# Fitting a minibinder to a YCII-related domain

A leucine projected from one of the target's helices into the middle of the binding site, where several nonpolar side chains of a 94-residue minibinder gathered around it. The target was a YCII-related domain-containing protein from the Terrabacteria group. All structures and outcomes here were computed, not measured.

Target sequence: MADAGLFVGFGDPVRGRESQALELFNETIRYYSRLQEEGEIESFEPVFLEPHGGDLGGFILIRGDAEKLSALRVSEEFTQFTIKASLCVDKFGVVAADMNERLQSQMAFYTEQIGAIG

Starting binder: SITASAPVKKGLRGFEAAVKGQDPGDPIIQAIATLYKELVDALDKGDDKKVAKTLVKIYQKVDEAGSADLDRALNELLQSFSDEDVDILLELLN

Backbone model:
């Protein structure tokens, strides 16, 4: 079970780039599907959010091995998708994420910090 | 071809200023400064493939640098391109 992730977040399409953003989203889904088939990532989950007054319009949560995701993030092909996204949508970003065992370690550290303060 | 329009020139100046605000002794910053000069040269020559390839390298190095100022300046530069230039870039980044 993966304990690392990449959070791929985005806002609305840039005005006038709605078709390009849609085409890129579909291309990205095909790309991540290929990465999953090749074992470079374990899974990915695309999510569109309903309107909520904030900047986040949607995201894709990638799950996988920490070392593989770290290498993926700096790869040329992944970076090409990142730049294309930055041209097509507002507030685009890719952020490393911790889950499962890595999340539990963060919670344990947080609990320790509260105890040290208190 | 992709051109250094007035908005792009403003974005370029903003990115250059952000690079100059970083540690000049840092090898990552030195690499970004070199790539910036390559980007400007490619824009001057209308070498669209070189523009696209250099932007990829800049993005990778800016991500490696981990500077919020550089991230912001790069995003502002990327957003400064005209609709026509973005169409060219999207095609070349396939």
């Amino acid at each position: 079970m993966a304990d690392a992730g990449l959070f791929v977040g985005f806002g609305d399409p840039v005005r006038g780039r709605e078709s390009q953003a849609l085409e890129l989203f579909n291309e990205t889904i095909r790309y991540y599907s290929r990465l999953q088939e090749e074992g470079e990532i374990e899974s990915f989950e695309p999510v569109f959010l309903e309107p909520h007054g904030g900047d986040l319009g949607g995201f894709i949560l990638i799950r996988g091995d920490a070392e593989k995701l770290s290498a993926l993030r700096v790869s040329e092909e992944f970076t090409q998708f990142t730049i294309k996204a930055s041209l097509c949508v507002d507030k685009f970003g890719v952020v490393a994420a911790d889950m499962n065992e890595r999340l539990q370690s963060q919670m344990a550290f947080y609990t320790e910090q509260i105890g040290a303060i208190g | 071809s992709i051109t250094a329009s007035a908005p792009v020139k403003k974005g370029l100046r903003g990115f250059e200023a952000a690079v100059k605000g970083q540690d000049p002794g840092d090898p990552i910053i030195q690499a970004i400064a070199t790539l910036y000069k390559e980007l400007v040269d490619a824009l001057d020559k209308g070498d669209d493939k070189k523009v696209a390839k250099t932007l990829v390298k800049i993005y990778q190095k800016v991500d490696e640098a981990g500077s919020a100022d550089l991230d912001r300046a790069l995003n502002e530069l990327l957003q400064s391109f005209s609709d026509e230039d973005v169409d060219i870039l999207l095609e070349l980044l396939n």

That leucine, target Leu87, met binder Leu78, Val86 and Leu89 from helices 4 and 5. Binder helix 3 lay against target Thr79 and Ile83, and salt bridges reached target Arg17 and Arg73. Each variant was built on the baseline, the best design so far, and its edits were kept only if it ranked higher.

## 1. Val56His

Val56, on binder helix 3, rested against target Thr79 and Ile83. The binder bearing Val56His was predicted to engage the target about as tightly as the baseline, so valine stayed. Histidine kept target Thr79, traded Ile83 for Gln80 and hydrogen-bonded to Glu76, while binder Tyr59 gained a bond to target Ser86. The polar gains may have offset the lost nonpolar contact.

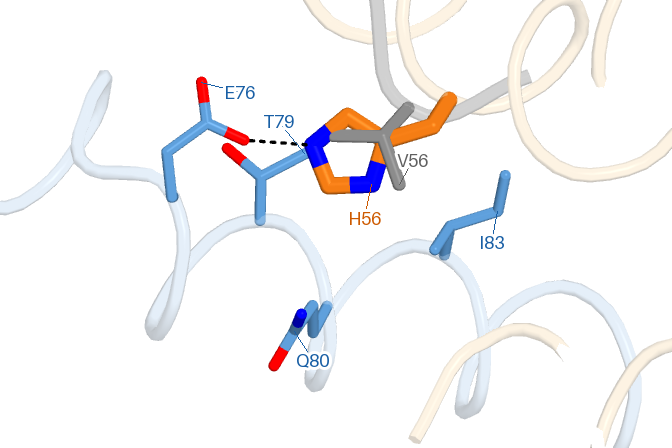
Val56His, with the old side chain gray, the new one orange, and target Glu76, Thr79, Gln80 and Ile83 blue. Only one of the repeated predictions is pictured each time, with dashes for its possible hydrogen bonds; the text goes by what most predictions agree on, which may be fewer bonds.

## 2. Leu89Ile + Leu90Ser + Asn94Gln

On helix 5, Leu89 touched target Leu87 and Leu90 touched target Gln20, Lys84 and Cys88, while the terminal Asn94 hydrogen-bonded to that lysine. The computed verdict on the three edits was a loss. Ile89 held its contact, but Ser90 reached only target Lys84, and Gln94 merely grazed target Glu27 and Lys84. Shrinking residue 90 was a plausible cause, though not an isolated one.

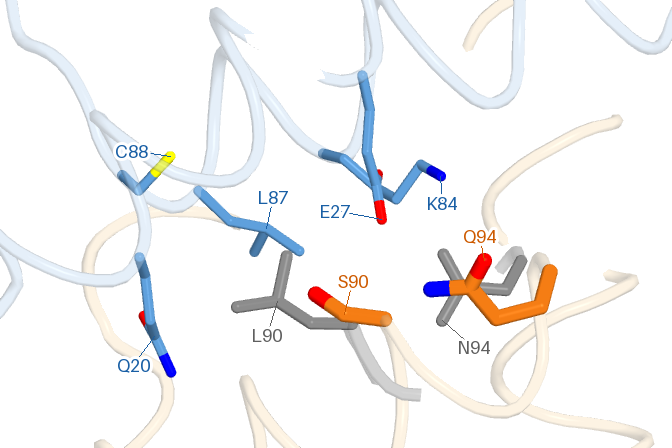
Leu90Ser and Asn94Gln with target Gln20, Glu27, Lys84, Leu87 and Cys88.

## 3. Leu78His + Val86Leu

Binder Leu78 and Val86 both pressed on target Leu87, and the valine also met target Arg17. Applied together, the edits were predicted to be severely detrimental to binding. No reliable pose emerged, leaving no contacts to read. A polar ring or added bulk beside the target leucine could each have spoiled the fit.

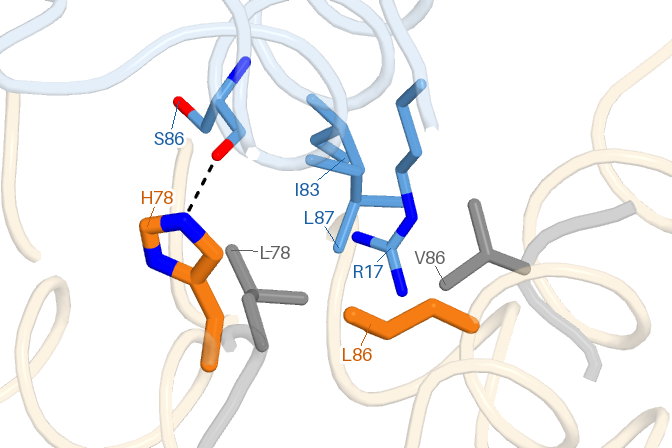
Leu78His + Val86Leu with target Arg17, Ile83, Ser86 and Leu87.

## 4. Val86Glu

This edit put an acid where binder Val86 lay against target Arg17 and Leu87. The variant was expected to bind less tightly than the baseline. Glutamate kept both contacts and added a salt bridge to the arginine, but binder Leu90 lost target Gln20. The bridge probably did not repay the cost of holding a charge beside a leucine.

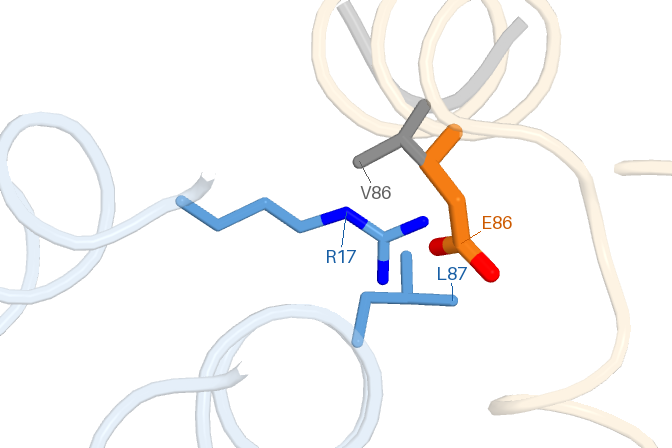
Val86Glu with target Arg17 and Leu87.

## 5. Leu55Ser + Leu93Lys

Leu55 on helix 3 only brushed target Ile83, whereas Leu93 on helix 5 sat against target Ile83 and Lys84. The pair was scored as a predicted loss. Ser55 remained marginal, Lys93 brought its positive charge near target Lys84, and binder Leu78 came away from target Leu87. Repulsion likely contributed, although serine may also have weakened the binder's own packing.

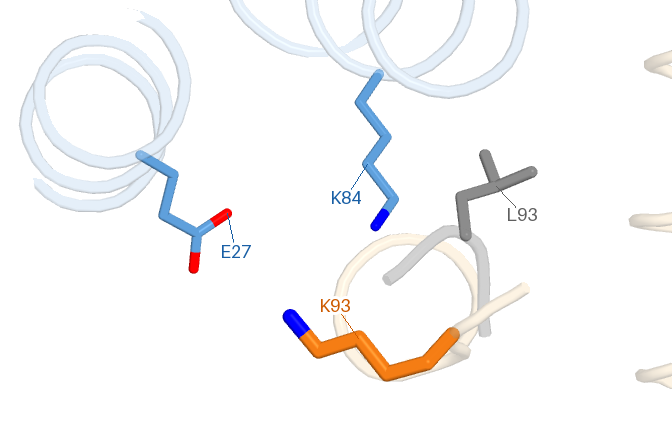
Leu93Lys with target Glu27 and Lys84, the old binder superimposed on the new pose.

## 6. Gly11Ala + Gln79Leu

Gly11 on helix 1 had no lasting target contact, and Gln79 on helix 4 hydrogen-bonded to the backbone of target Ser86. These edits were predicted to benefit binding, and both entered the baseline. Ala11 stayed off the interface, while Leu79 skimmed target Val14, Ser86, Val89 and Asp90. Such light contacts hardly explained the gain. Both new residues favor helices, so either might have steadied the fold.

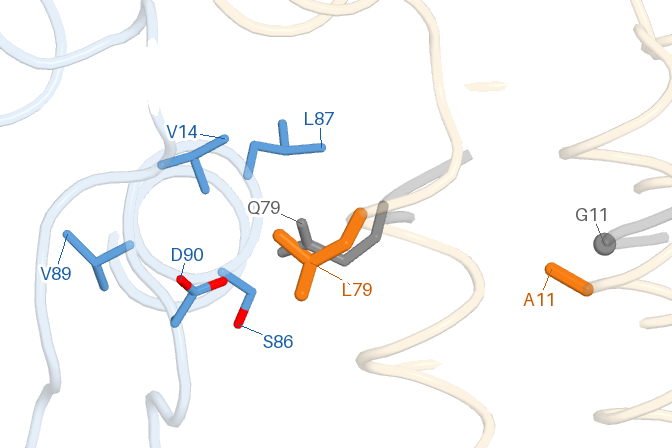
Gly11Ala + Gln79Leu with target Val14, Ser86, Leu87, Val89 and Asp90.

## 7. Asp63Gln + Leu78Tyr

Asp63 on helix 3 lay against target Arg73 in a salt bridge, and binder Leu78 now touched target Ser86 and Leu87. The binder bearing both edits was modelled as engaging far less tightly than the baseline. Gln63 scarcely reached the arginine, Tyr78 met target Ile83 and Ser86 but not Leu87, and binder Gln60 lost its bond to the target Val74 backbone. Lost charge pairing and altered packing may both have mattered.

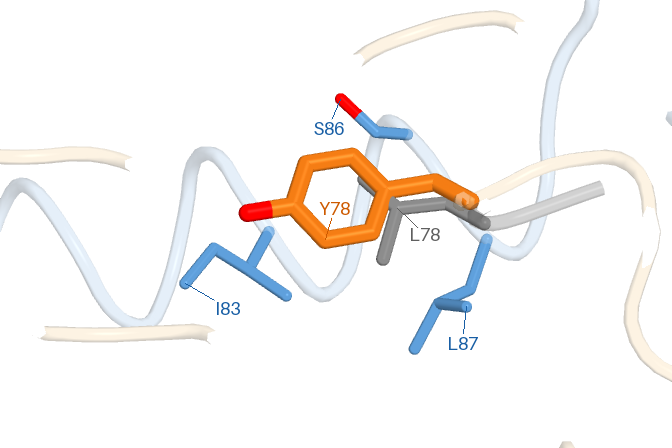
Leu78Tyr with target Ile83, Ser86 and Leu87.

## 8. Asp83Tyr + Leu90Gln + Leu93His

Along helix 5, Asp83 paired with target Arg17, while Leu90 and Leu93 together covered target Gln20, Ile83, Lys84, Leu87 and Cys88. The predicted verdict was a large loss. The binder could not be placed with confidence. Removing a salt bridge while making two leucines polar presumably left this helix little to hold with.

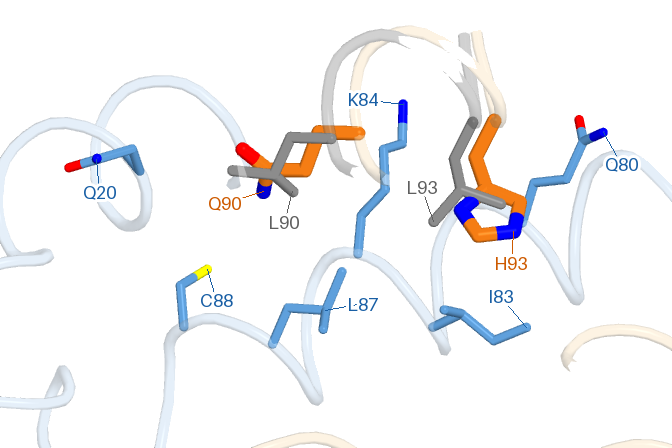
Leu90Gln and Leu93His with target Gln20, Gln80, Ile83, Lys84, Leu87 and Cys88.

## 9. Gln60Ile + Glu64Gln + Glu76Asp

Gln60 on helix 3 touched target Thr79 and bonded to the backbone of target Val74; binder Glu64 and Glu76 had no steady target partners. The combination was predicted to help binding, and all three edits were carried forward. Ile60 packed against target Val74 and Thr79, Gln64 brushed that valine, and Asp76 stayed clear. Better nonpolar packing at 60 was a reasonable explanation, but the edits were not separated.

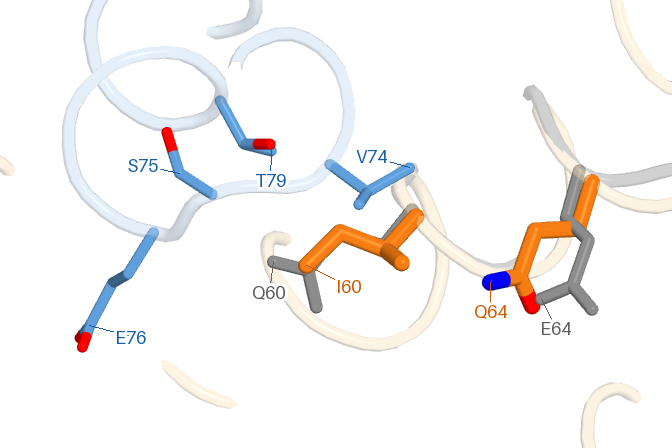
Gln60Ile and Glu64Gln with target Val74, Ser75, Glu76 and Thr79.

## 10. Ile60Ser + Leu78Lys

Binder Ile60 covered target Val74 and Thr79, and binder Leu78 now spanned target Ile83, Ser86 and Leu87. With both replaced, predicted binding was far weaker than the baseline's. There was no trustworthy pose, but serine would cover less surface and lysine would bring charge into a largely nonpolar patch.

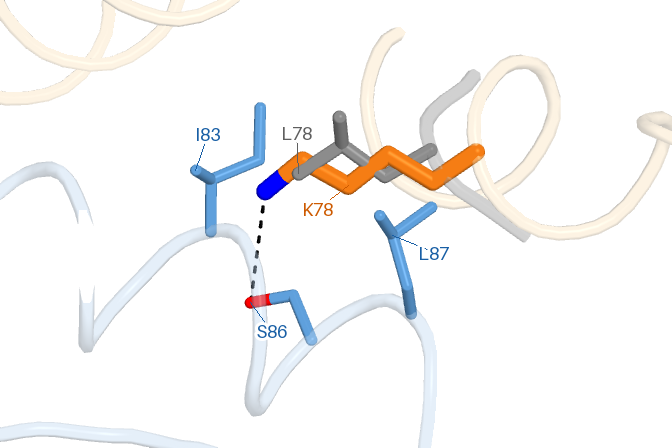
Leu78Lys with target Ile83, Ser86 and Leu87.

## 11. Glu16Arg

Glu16, on binder helix 1, made no persistent contact with the target. The computed verdict on reversing its charge was neutral, and the edit was not kept. Arginine found no target partner either, which probably explained the indifference.

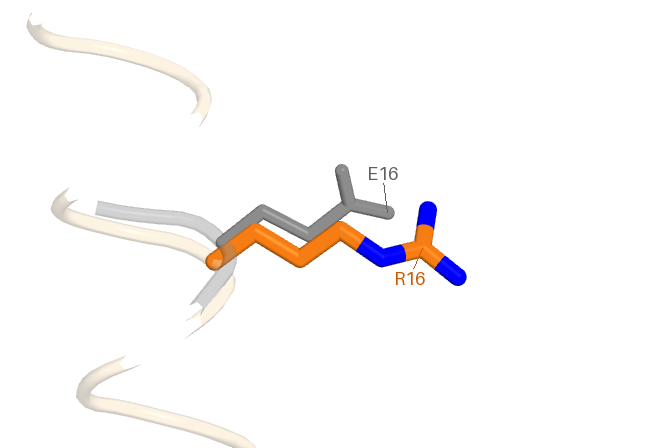
Glu16Arg, with no target residue near enough to draw.

## 12. Asn75His + Leu89Met

Asn75 on helix 4 lightly touched target Ser86 and Phe92, and binder Leu89 leaned on target Leu87. Applied to this binder, the pair was predicted to be neutral, and the baseline stood. Met89 preserved the leucine contact. Binder His75 and Tyr59 both gained hydrogen bonds to target Ser86, while binder Leu78 lost its packing there, perhaps an even exchange.

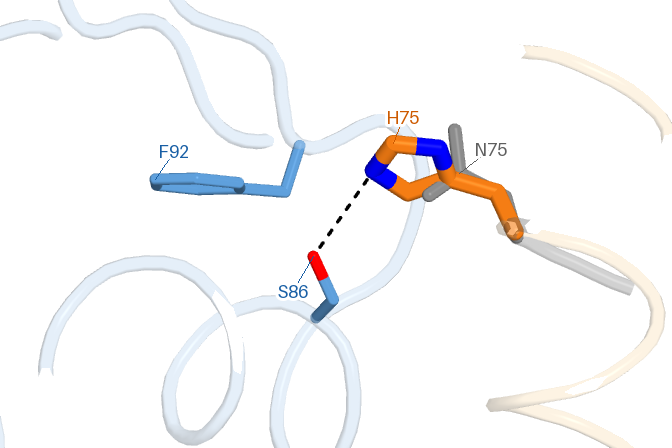
Asn75His with target Ser86 and Phe92.

## 13. Leu93Asp

Here a short acid replaced binder Leu93, which lay across target Ile83 and Lys84. The variant was predicted to engage less tightly than the baseline. Asp93 touched target Gln80 instead; binder Leu90 gained a backbone hydrogen bond to target Lys84, and binder Asp63 lost packing against target Arg73. The nearby lysine offered no salt bridge, so the position seemed to depend on nonpolar contact.

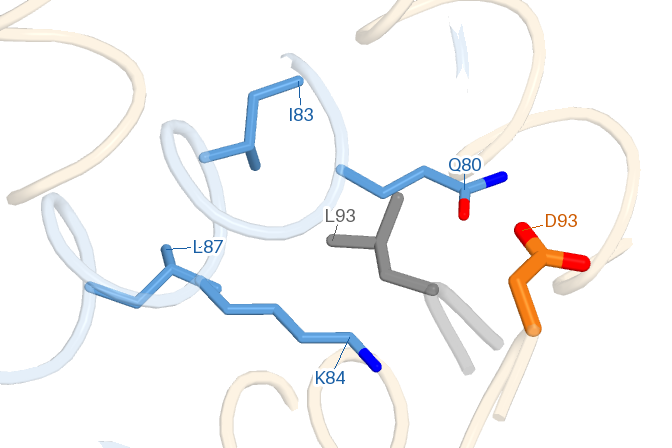
Leu93Asp with target Gln80, Ile83, Lys84 and Leu87.

## 14. Leu93Glu

The same leucine, against target Ile83 and Lys84, next became the longer acid. This was scored as a large predicted loss. Glu93 held no steady target contact, and packing disappeared between binder Asp63 and target Arg73 and between binder Leu78 and target Ser86. Losing the leucine's cover likely mattered again, though the contacts did not clearly show why glutamate cost more than aspartate.

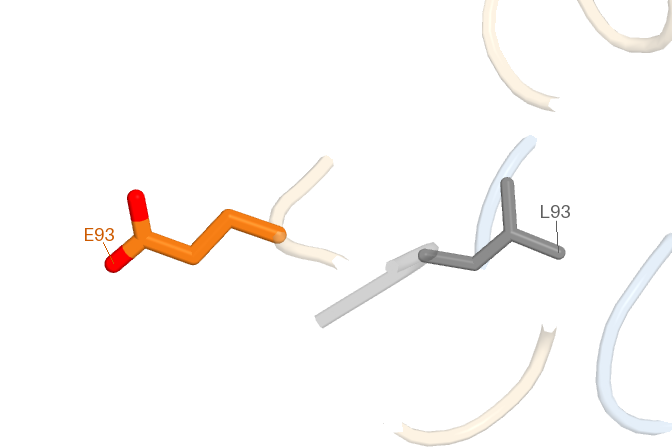
Leu93Glu, with the old binder superimposed on the new pose and no target residue near enough to draw.

## 15. Asp87Asn + Leu90Asp + Leu93Glu

Binder Asp87 hydrogen-bonded to target Gln20, while the two leucines covered target Gln20, Ile83, Lys84 and Cys88. Together the edits were predicted to be strongly detrimental to binding. Asn87 hardly reached the glutamine, Asp90 formed a salt bridge with target Lys84, and Glu93 lay against target Gln80 and Lys84. The new ion pair apparently could not replace what was lost.

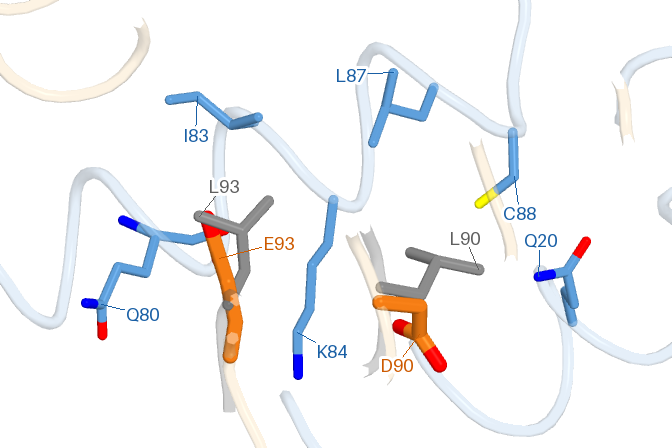
Leu90Asp and Leu93Glu with target Gln20, Gln80, Ile83, Lys84, Leu87 and Cys88.

## 16. Tyr59Gln

Tyr59 on helix 3 rested on target Thr79, Thr82 and Ile83. The binder bearing Tyr59Gln was predicted to engage more tightly than the baseline, and replaced it. Glutamine touched the same residues, so the contacts alone did not explain the gain. A slimmer, flexible side chain may have suited this partly polar surface better than a ring.

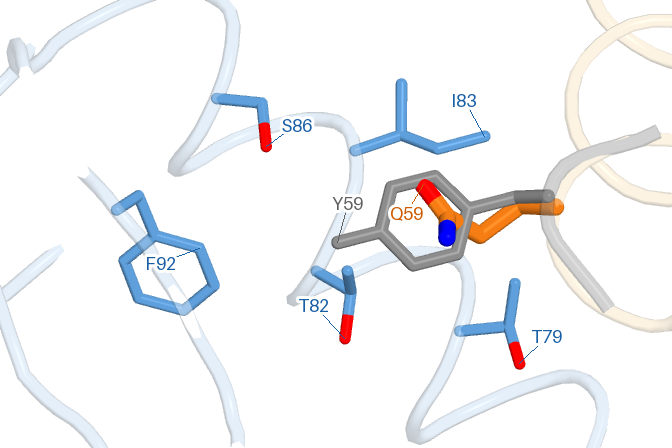
Tyr59Gln with target Thr79, Thr82, Ile83, Ser86 and Phe92.

## 17. Ile60Leu

Binder Ile60, seated on target Val74 and Thr79, was exchanged for its isomer. The computed verdict was a loss. Leucine only grazed target Val74, Glu76 and Thr79, and binder Val56 lost its contact with that threonine. Shape seemed to count, with isoleucine's branch near the backbone fitting more closely.

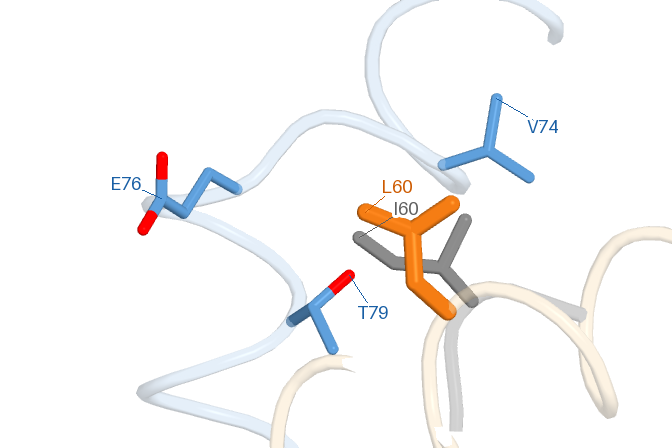
Ile60Leu with target Val74, Glu76 and Thr79.

## 18. Phe81Leu + Asp83Glu

Both binder residues held target Arg17, the loop residue Phe81 by a backbone hydrogen bond and Asp83 by a salt bridge. The edits were predicted to harm binding. Glu83 kept the bridge, but Leu81 only brushed target Arg17 and Leu87; binder Leu78 also lost target Ser86, and binder Asp87 its bond to target Gln20. Either edit might have shifted the junction of helices 4 and 5.

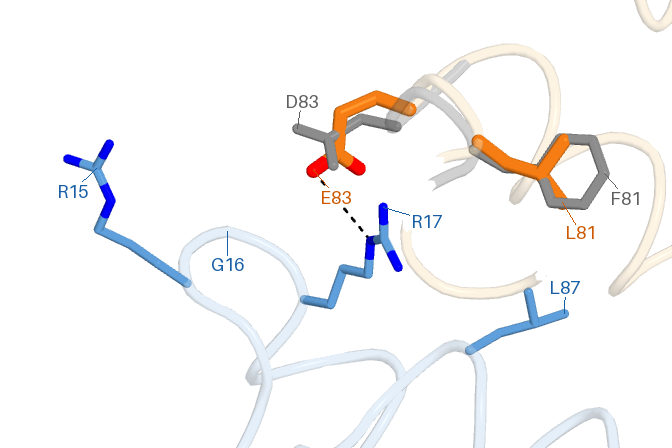
Phe81Leu + Asp83Glu with target Arg15, Gly16, Arg17 and Leu87.

## 19. Gln59Asn

Binder Gln59, against target Thr79, Thr82 and Ile83, was shortened by one methylene. This variant was expected to bind less tightly than the baseline. Asparagine retained target Thr79 and Ile83 but missed Thr82, suggesting that glutamine's reach mattered.

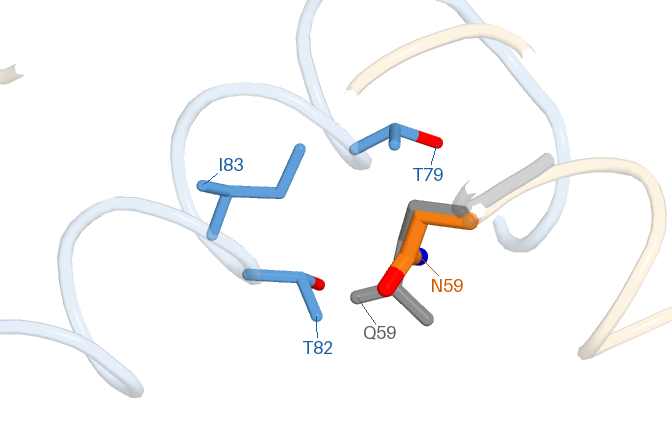
Gln59Asn with target Thr79, Thr82 and Ile83.

## The final design and what the target wants

The best design was variant 16, which ranked far above the start and had a confidently predicted interface. It carried Gly11Ala + Tyr59Gln + Gln60Ile + Glu64Gln + Glu76Asp + Gln79Leu.

Final binder: SITASAPVKKALRGFEAAVKGQDPGDPIIQAIATLYKELVDALDKGDDKKVAKTLVKIQIKVDQAGSADLDRALNDLLLSFSDEDVDILLELLN

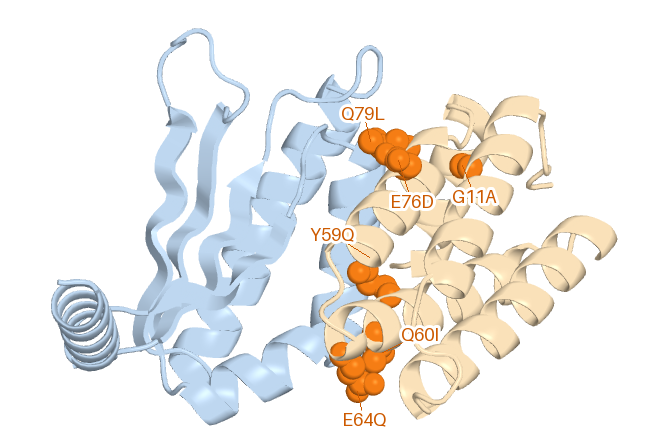
The final complex, with the target pale blue, the binder pale orange and side chains that differ from the start as orange spheres.

The predictions favored nonpolar cover over the target helix bearing Ile83, Lys84 and Leu87, supplied by binder Leu78, Val86, Leu89, Leu90 and Leu93. Single edits supported this at 86 and 93, whereas the evidence at 78 and 90 came from combinations. On helix 3 they favored isoleucine over leucine at 60, and glutamine over tyrosine or asparagine at 59. Binder position 56 tolerated histidine, and 89 took methionine within a neutral pair.

Around that core, the favored designs kept binder Asp63 paired with target Arg73, binder Asp83 with target Arg17, binder Asp87 with target Gln20 and binder Asn94 with target Lys84. The predictions argued against charge at binder positions 86 and 93, even with an opposite charge nearby, and against combinations that put polar residues at 78 or 90. Extra hydrogen bonds and salt bridges brought no predicted advantage when existing packing was given up for them.